The target was the DNA-binding protein YbaB from Micromonospora.

Target sequence: MDNSQELDRALRMSQELQRKAEAFQSRLSEVTGQGSDDSGLVQVSVGLSGGLSDVYVDPRAMRLASQDLADAFKHAHQAATQDMQNRLMEAQREAFGDDLLSGMLDGSRSPDELLGDMRRTTEAGLDASLDEIERLRRRLS

Starting binder sequence: SSPALRFAFSLFSFLYRIGLRLRDYALERFADLVDESDRREADRELRDARGRLRRALADGDADALRRVFEDALERFQRFLRRLKRRQR

In silico complex, binder last:
């Protein structure tokens, strides 16, 4: 295989990564998390900012003492935030798959091998991203 | 900062690291096509991108982080096209 074919494949791989990143960015703008309190009387959706974007209150919730209703909102928001984080992680897996992570993290593969391995991502790639963000969060605090 | 912003930073930082690995692979794999000017340009671009990344992270600016990744990828594609022209 000559360099021309490998350069073309590297270029196509780079363009595919760009398209996957753009697709994920579009998905990211639409993602919401949904959650409820333990009794299901309050249900909320949260967006990327962490704010409430949709709220449902069952009429039976109006029988709660005001503090119990406030607690229900807090619990629903906490659940929605966790759901949003889970959905973001799933969207990352759907957009990039296991193959991209495995091939890129090894750093030892030709463009053809990396493209062939893009279906086998590893938990290590995701963990390394989370570790890098944790280091960053420490510096920003 | 919100969990969504933290996730966006994680993702684009991860994508940037993938881009760095792809860049390093190409510099090694196509070393016979890469000249000293290319290596100096790659080093300058890396320093610039790291500075922009650091500022985006410090400012909590996820869009700036995304742009750093996109710019780096576009520059890498131009680099590959330049190598393709040289193999003749």
């Amino acid at each position: 295989m000559d360099n021309s074919q490998e350069l073309d494949r590297a270029l196509r791989m780079s363009q595919e990564l760009q398209r996957k990143a753009e697709a994920f960015q579009s998905r990211l703008s639409e993602v919401t998390g949904q959650g409820s309190d333990d009794s299901g009387l309050v249900q909320v959706s949260v967006g990327l900012s962490g704010g409430l974007s949709d709220v449902y209150v069952d009429p039976r919730a109006m029988r709660l003492a005001s503090q119990d209703l406030a607690d229900a909102f807090k619990h629903a928001h906490q659940a929605a935030t966790q759901d949003m984080q889970n959905r973001l992680m799933e969207a990352q897996r759907e957009a990039f798959g296991d193959d991209l992570l495995s091939g890129m993290l090894d750093g030892s593969r030709s463009p053809d091998e990396l493209l062939g391995d893009m279906r086998r991502t590893t938990e290590a790639g995701l963990d390394a991203s989370l570790d890098e963000i944790e280091r960053l969060r420490r510096r920003l605090s | 900062s919100s969990p969504a912003l933290r996730f966006a930073f994680s993702l684009f930082s991860f994508l940037y690291r993938i881009g760095l690995r792809l860049r390093d692979y190409a510099l090694e794999r196509f070393a016979d096509l890469v000249d000293e000017s290319d290596r100096r340009e790659a080093d300058r671009e890396l320093r610039d991108a790291r500075g922009r990344l650091r500022r985006a992270l410090a400012d909590g600016d996820a869009d700036a982080l995304r742009r750093v990744f996109e710019d780096a990828l576009e520059r890498f594609q131009r680099f590959l096209r330049r190598l393709k022209r040289r193999q003749r």

All structures and outcomes described here were computed, and none was measured.

## Variant 1

The first variant combined A8S and R29V in the binder's helix 1 with K84D in helix 3, and predicted affinity decreased. Originally, binder R29 hydrogen-bonded to target N3, and binder K84 formed a salt bridge with target D8. Valine cannot supply that hydrogen bond, and aspartate might repel D8, but the variant could not be placed reliably, so the cause remained uncertain. The starting design stayed the current lead.

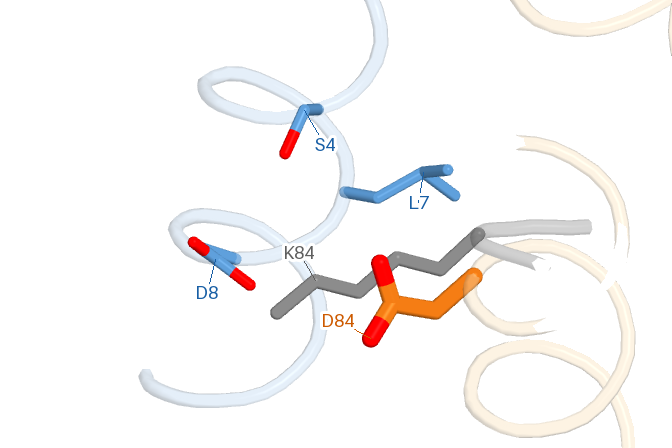
K84D beside target S4, L7 and D8, with the old side chain in gray, the new one in orange and target residues in blue. Each close-up shows one of several predicted models, with close polar atoms joined by dashes; the discussion ignores those that don't recur across predictions.

## Variant 2

A4G, early in helix 1, had a positive predicted effect. Alanine had rested against target L48, whereas glycine only grazed target L48, M84 and L88, and binder L5 gained contact with target S49. Removing the methyl group may have let the helix settle against this target loop. This variant became the current lead.

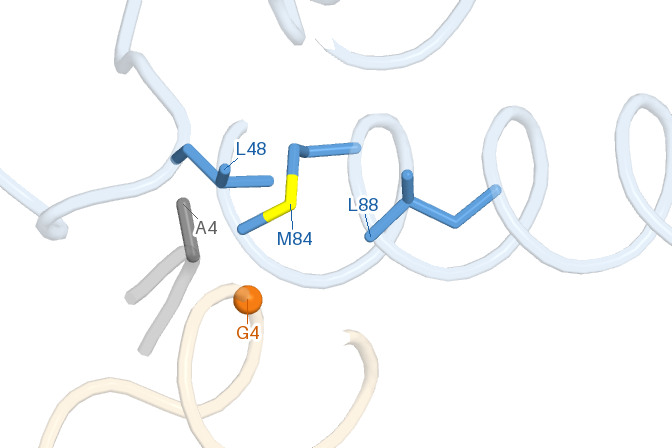
A4G with target L48, M84 and L88.

## Variant 3

F14N in helix 1, with L73F and L80I in helix 3, left predicted affinity about the same. Binder F73 added target A21 to leucine's contacts, binder I80 exchanged target A10 for L7, and binder N14 brushed target L105. The binder also moved, its F7 and F69 losing hydrophobic contacts, so gains and losses may have cancelled. The edits were not kept.

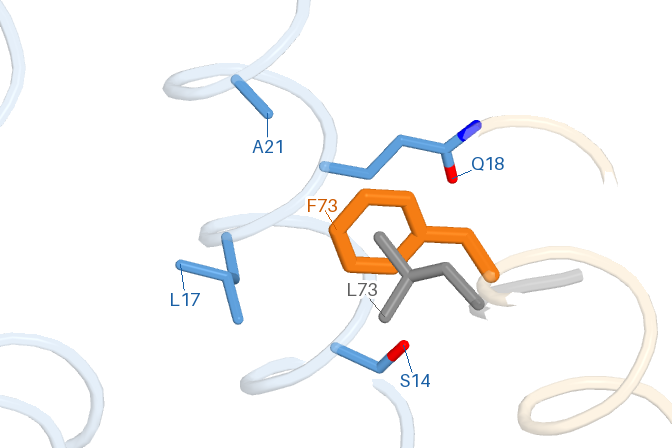
L73F with target S14, L17, Q18 and A21.

## Variant 4

With L33A in helix 1, the design was predicted to bind more weakly, and the edit was dropped. Leucine had lain against target N3, while the shorter alanine found no consistent partner. Binder F7 and L11 also lost target Q92 and F96, respectively, suggesting that the truncation was felt far along the helix.

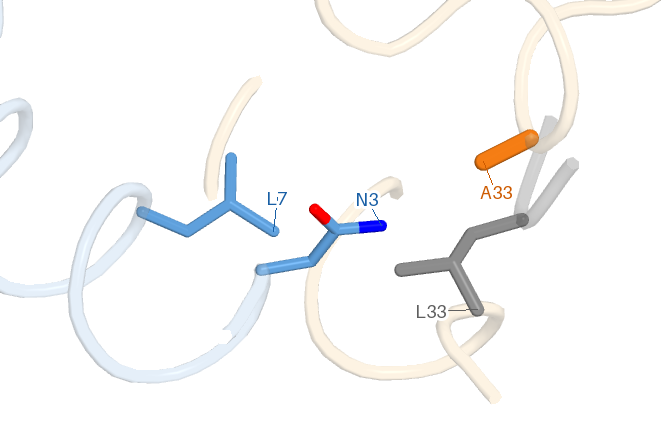
L33A near target N3 and L7.

## Variant 5

K84V in helix 3 gave a poorer predicted binder and was discarded. Lysine's salt bridge with target D8 gave way to a nonpolar contact with target L7. Valine, which is short and poorly suited to helices, apparently offered too little in exchange for the charge pair.

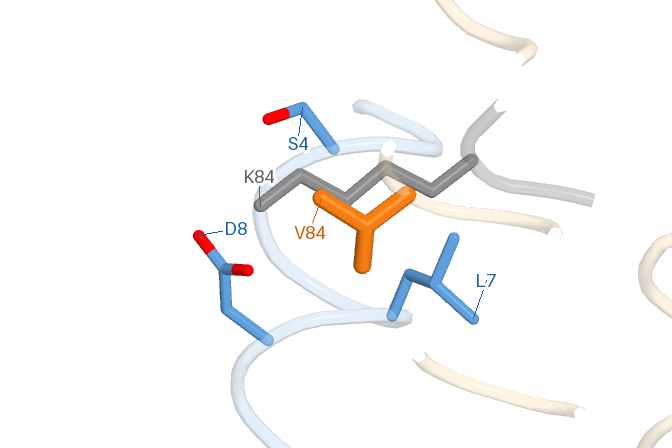
K84V beside target S4, L7 and D8.

## Variant 6

Predicted affinity decreased sharply with D32M in helix 1 and F69L and L80F in helix 3, and none was retained. Binder F69 had covered target L17 and A21, and binder L80 had fitted against target A10 and L11. Shrinking one and enlarging the other may have spoiled the fit, although no dependable model of the complex emerged to show this.

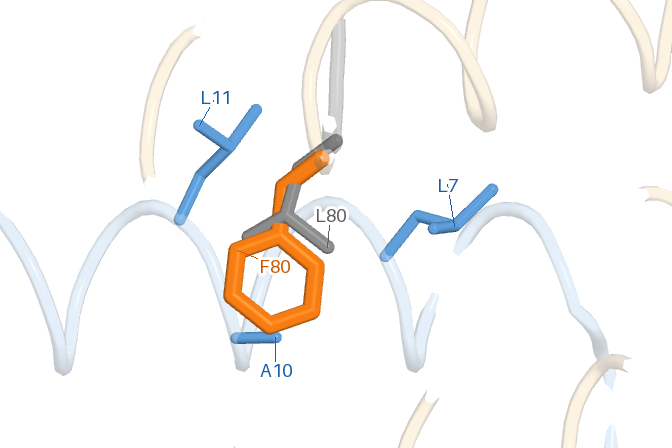
L80F near target L7, A10 and L11, with the variant superimposed on the earlier design's pose.

## Variant 7

F14R in helix 1 had a large positive predicted effect. Phenylalanine had made no lasting contact, but arginine lay against target L105 and hydrogen-bonded to its backbone. The binder repositioned, bringing its L11, L15 and I18 onto the same residue. Arginine's long chain and hydrogen-donating tip plausibly anchored this hydrophobic cluster. The variant, carrying A4G and F14R, became the current lead.

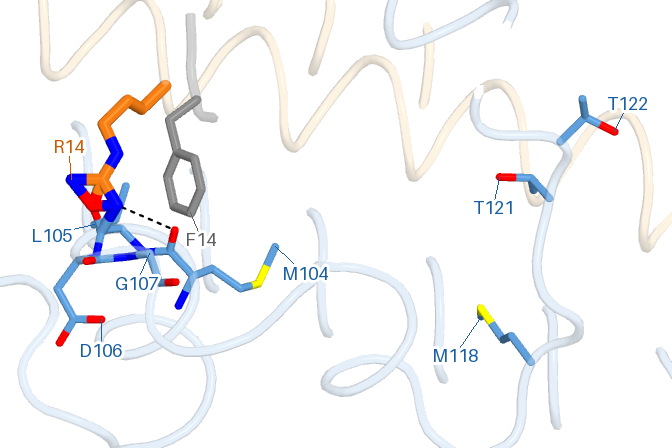
F14R with target M104, L105, D106 and G107.

## Variant 8

D24T and F30R in helix 1, together with F76R in helix 3, produced a far poorer predicted binder and were set aside. Binder F30 had touched target N3, E6 and L7, and arginine there lost E6. At binder position 76, contact with target S14 became marginal, while position 24 stayed peripheral. Flat rings may suit these surfaces better than flexible, charged chains, though no edit was isolated.

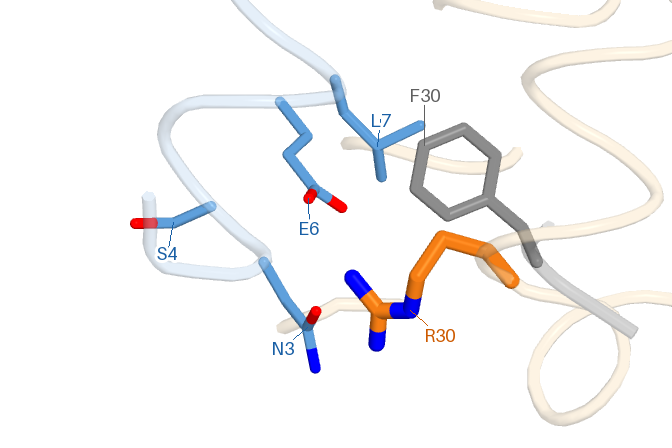
F30R with target N3, S4, E6 and L7.

## Variant 9

The design bearing F12Q in helix 1 was predicted to bind much more weakly and was not kept. The ring had met target F24, whereas glutamine only skimmed target Q25. The binder moved, and its R14 lost the hydrogen bond to target L105, suggesting that the aromatic contact helped position the whole helix.

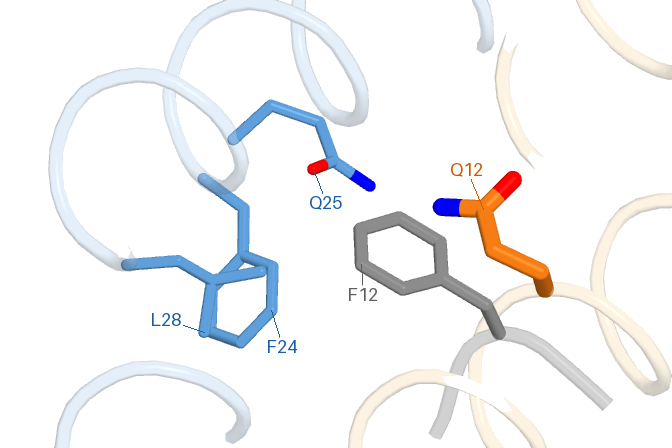
F12Q near target F24, Q25 and L28.

## Variant 10

Q87S, at the end of helix 3, had a neutral predicted effect and was not adopted. Glutamine had leaned on target S4, while serine scarcely reached target S4 and L7. The salt bridge between binder R21 and target D112 also disappeared, so neither interaction seemed essential.

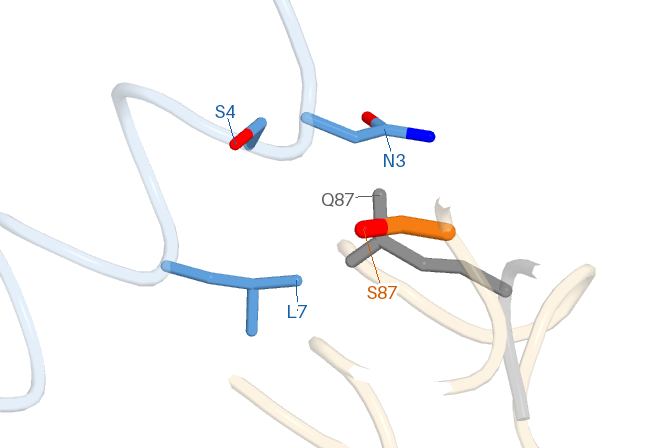
Q87S near target N3, S4 and L7.

## Variant 11

Predicted affinity was essentially unchanged by K84L in helix 3, and the current lead stood. Leucine gave up the salt bridge but lay across target S4, L7 and D8. Its longer reach may have compensated where valine's had not, although the two edits were made on different leads.

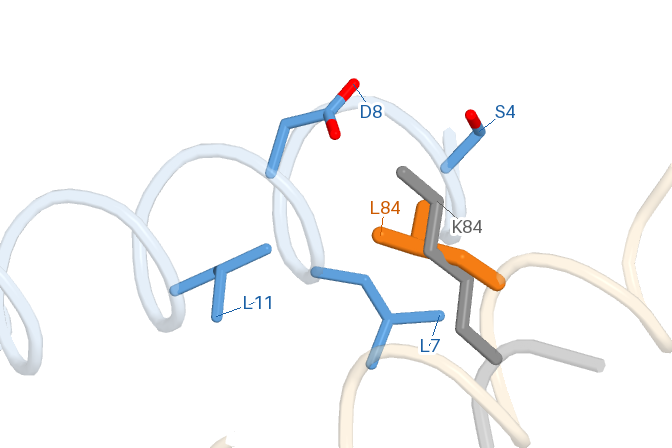
K84L with target S4, L7, D8 and L11.

## Variant 12

S2P, in the binder's opening loop, made no appreciable difference to predicted binding and was left out. Proline preserved contact with target S49 but lacked serine's hydrogen bond to the backbone of target L48. That bond probably contributed little so near the end of the chain.

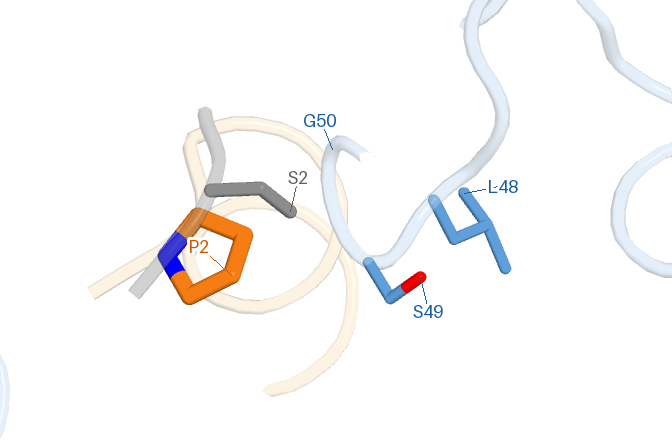
S2P beside target L48, S49 and G50.

## Variant 13

With L22W in helix 1, the design was predicted to bind about as tightly as the current lead, which was retained. Leucine had only brushed target L115, whereas tryptophan reached target M13, S14 and L17. The binder shifted, however, and its A8, I18 and R21 lost contacts, perhaps offsetting what the larger ring added.

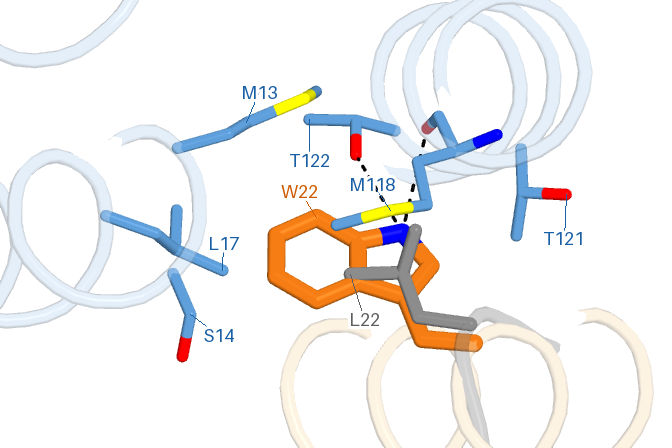
L22W near target M13, S14 and L17, with the old binder superimposed on the new pose.

## Variant 14

The helix 1 edits P3Y, L20W and Y25E had a strongly negative predicted effect and were rejected. Binder Y25 had engaged target M118, R119 and T121, hydrogen-bonding to the R119 backbone, and glutamate kept none of this. Binder Y3 traded target T81 for L88, and binder W20 found no regular partner. Losing the ring at position 25 was a plausible but unisolated cause.

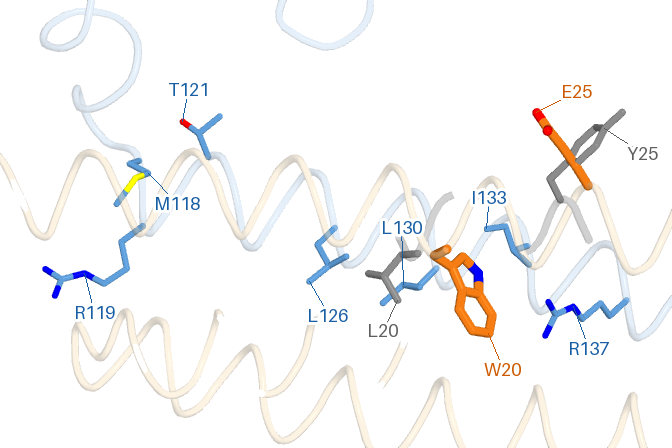
Y25E and L20W with target M118, R119, T121, L126 and I133.

## Variant 15

L11Y in helix 1 greatly decreased predicted affinity and was not carried forward. Tyrosine retained leucine's contacts with target F24, Q92 and F96 but lost target L105. As the binder moved, its L15 contact and R14 hydrogen bond with that residue went too. The larger, hydroxyl-bearing ring probably fitted this mostly hydrophobic site poorly.

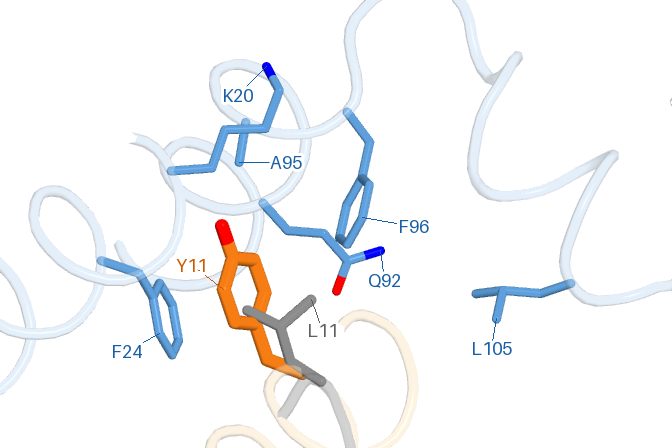
L11Y among target F24, Q92, F96 and L105.

## Variant 16

Combining F12Y in helix 1 with L73V and L80Y in helix 3 gave a much poorer predicted binder, leaving the current lead in place. Binder position 12 moved from target F24 to Q25 and L28, while binder positions 73 and 80 lost target L17 and L11, respectively. Each site thus gave up a hydrophobic partner, and any of them could have contributed.

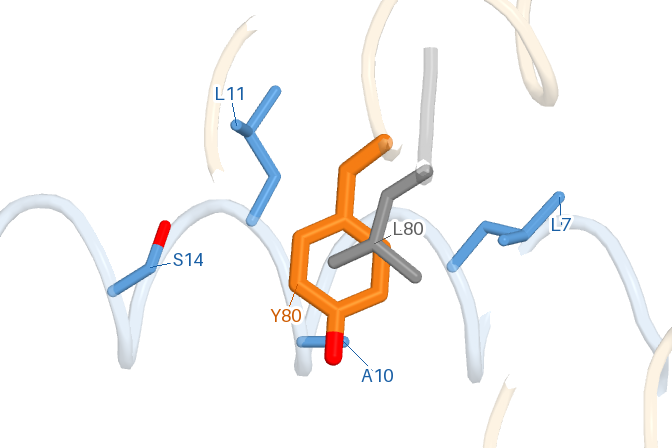
L80Y with target L7, A10, L11 and S14.

## Variant 17

A8V and R21A in helix 1, with R66F in helix 3, increased predicted affinity. Binder V8 kept target L28 and added L48, while binder F66 extended from target Q25 to A21 and E22. Binder A21 surrendered arginine's salt bridge with target D112. Broader nonpolar contact may have outweighed that loss, although the contributions could not be separated. All three edits entered the current lead.

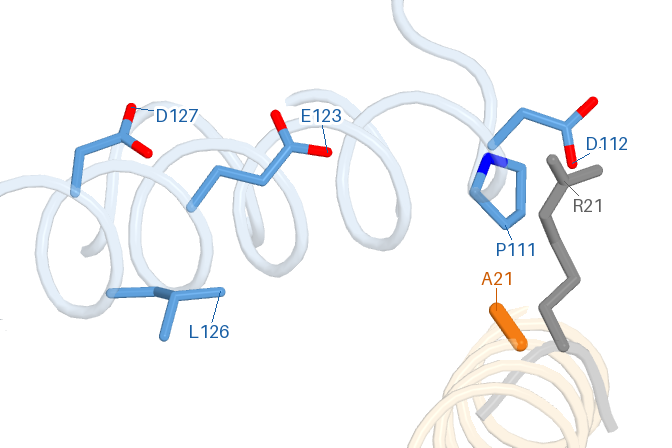
R21A near target P111, D112 and L126.

## Variant 18

With V8F and R29F in helix 1 and F66T in helix 3, the design was predicted to bind far more weakly and was discarded. Binder R29 had hydrogen-bonded to target N3 and formed a salt bridge with target E6, neither of which phenylalanine could do. Binder F8 lost target L48, and binder T66 lost target A21 and E22. Both polar and nonpolar losses may have mattered.

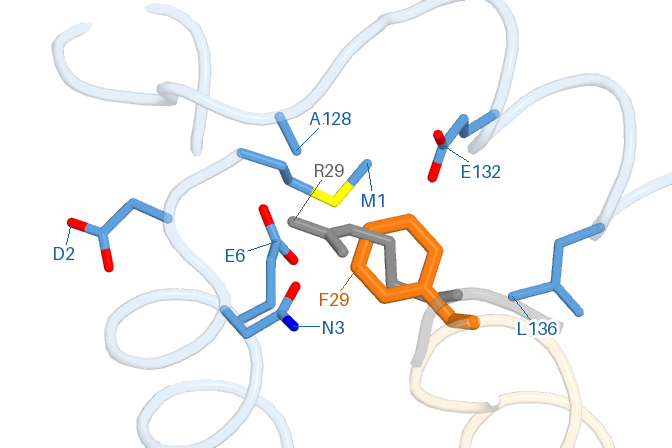
R29F near target M1, D2, N3 and E6.

## Variant 19

Y25H in helix 1 left predicted binding much as it was and was not retained. Histidine kept tyrosine's contact with target M118 but lost target L115, while binder L11 regained target F96. A smaller ring therefore appeared sufficient here.

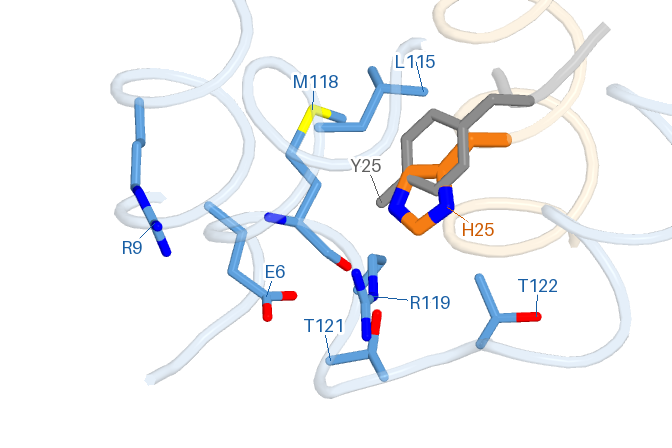
Y25H with target L115, M118 and R119.

## The resulting design

The best design was variant 17, which carried A4G, A8V, F14R, R21A and R66F and was predicted to bind far more tightly than the start.

Final binder sequence: SSPGLRFVFSLFSRLYRIGLALRDYALERFADLVDESDRREADRELRDARGRLRRALADGDADALFRVFEDALERFQRFLRRLKRRQR

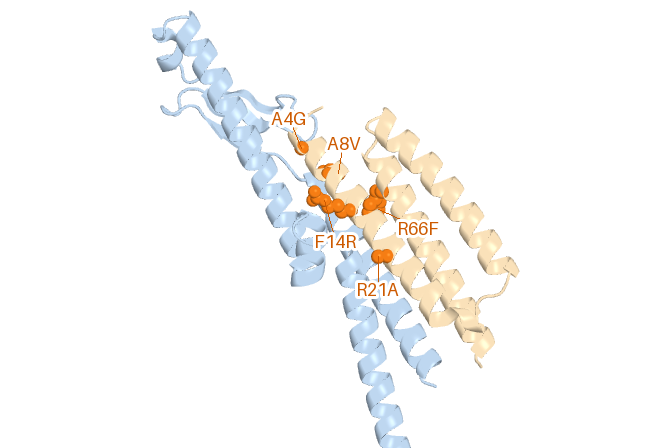
The final complex, with the target in pale blue, the binder in pale orange and side chains that differ from the start as orange spheres.

The predictions favored a hydrophobic face on helix 1 with a polar anchor. Binder R14 bonded to the backbone of target L105, around which binder L11, L15 and I18 gathered, and binder F12 met target F24. Single edits supported arginine at 14, leucine at 11 and 33, phenylalanine at 12 and glycine at 4. Combined edits pointed less firmly to valine at 8, rings at 25 and 30, and arginine at 29 facing target N3 and E6.

On helix 3, the models favored nonpolar side chains at binder positions 66, 69, 73, 76 and 80 along the target's first helix, again on evidence from combined edits. Binder position 84 accepted lysine or leucine, and positions 2, 22 and 87 tolerated the replacements tried. The predictions argued against tyrosine at 11, glutamine at 12, alanine at 33 and valine at 84, and more tentatively against replacing interface rings with charged residues or placing an aromatic at 80.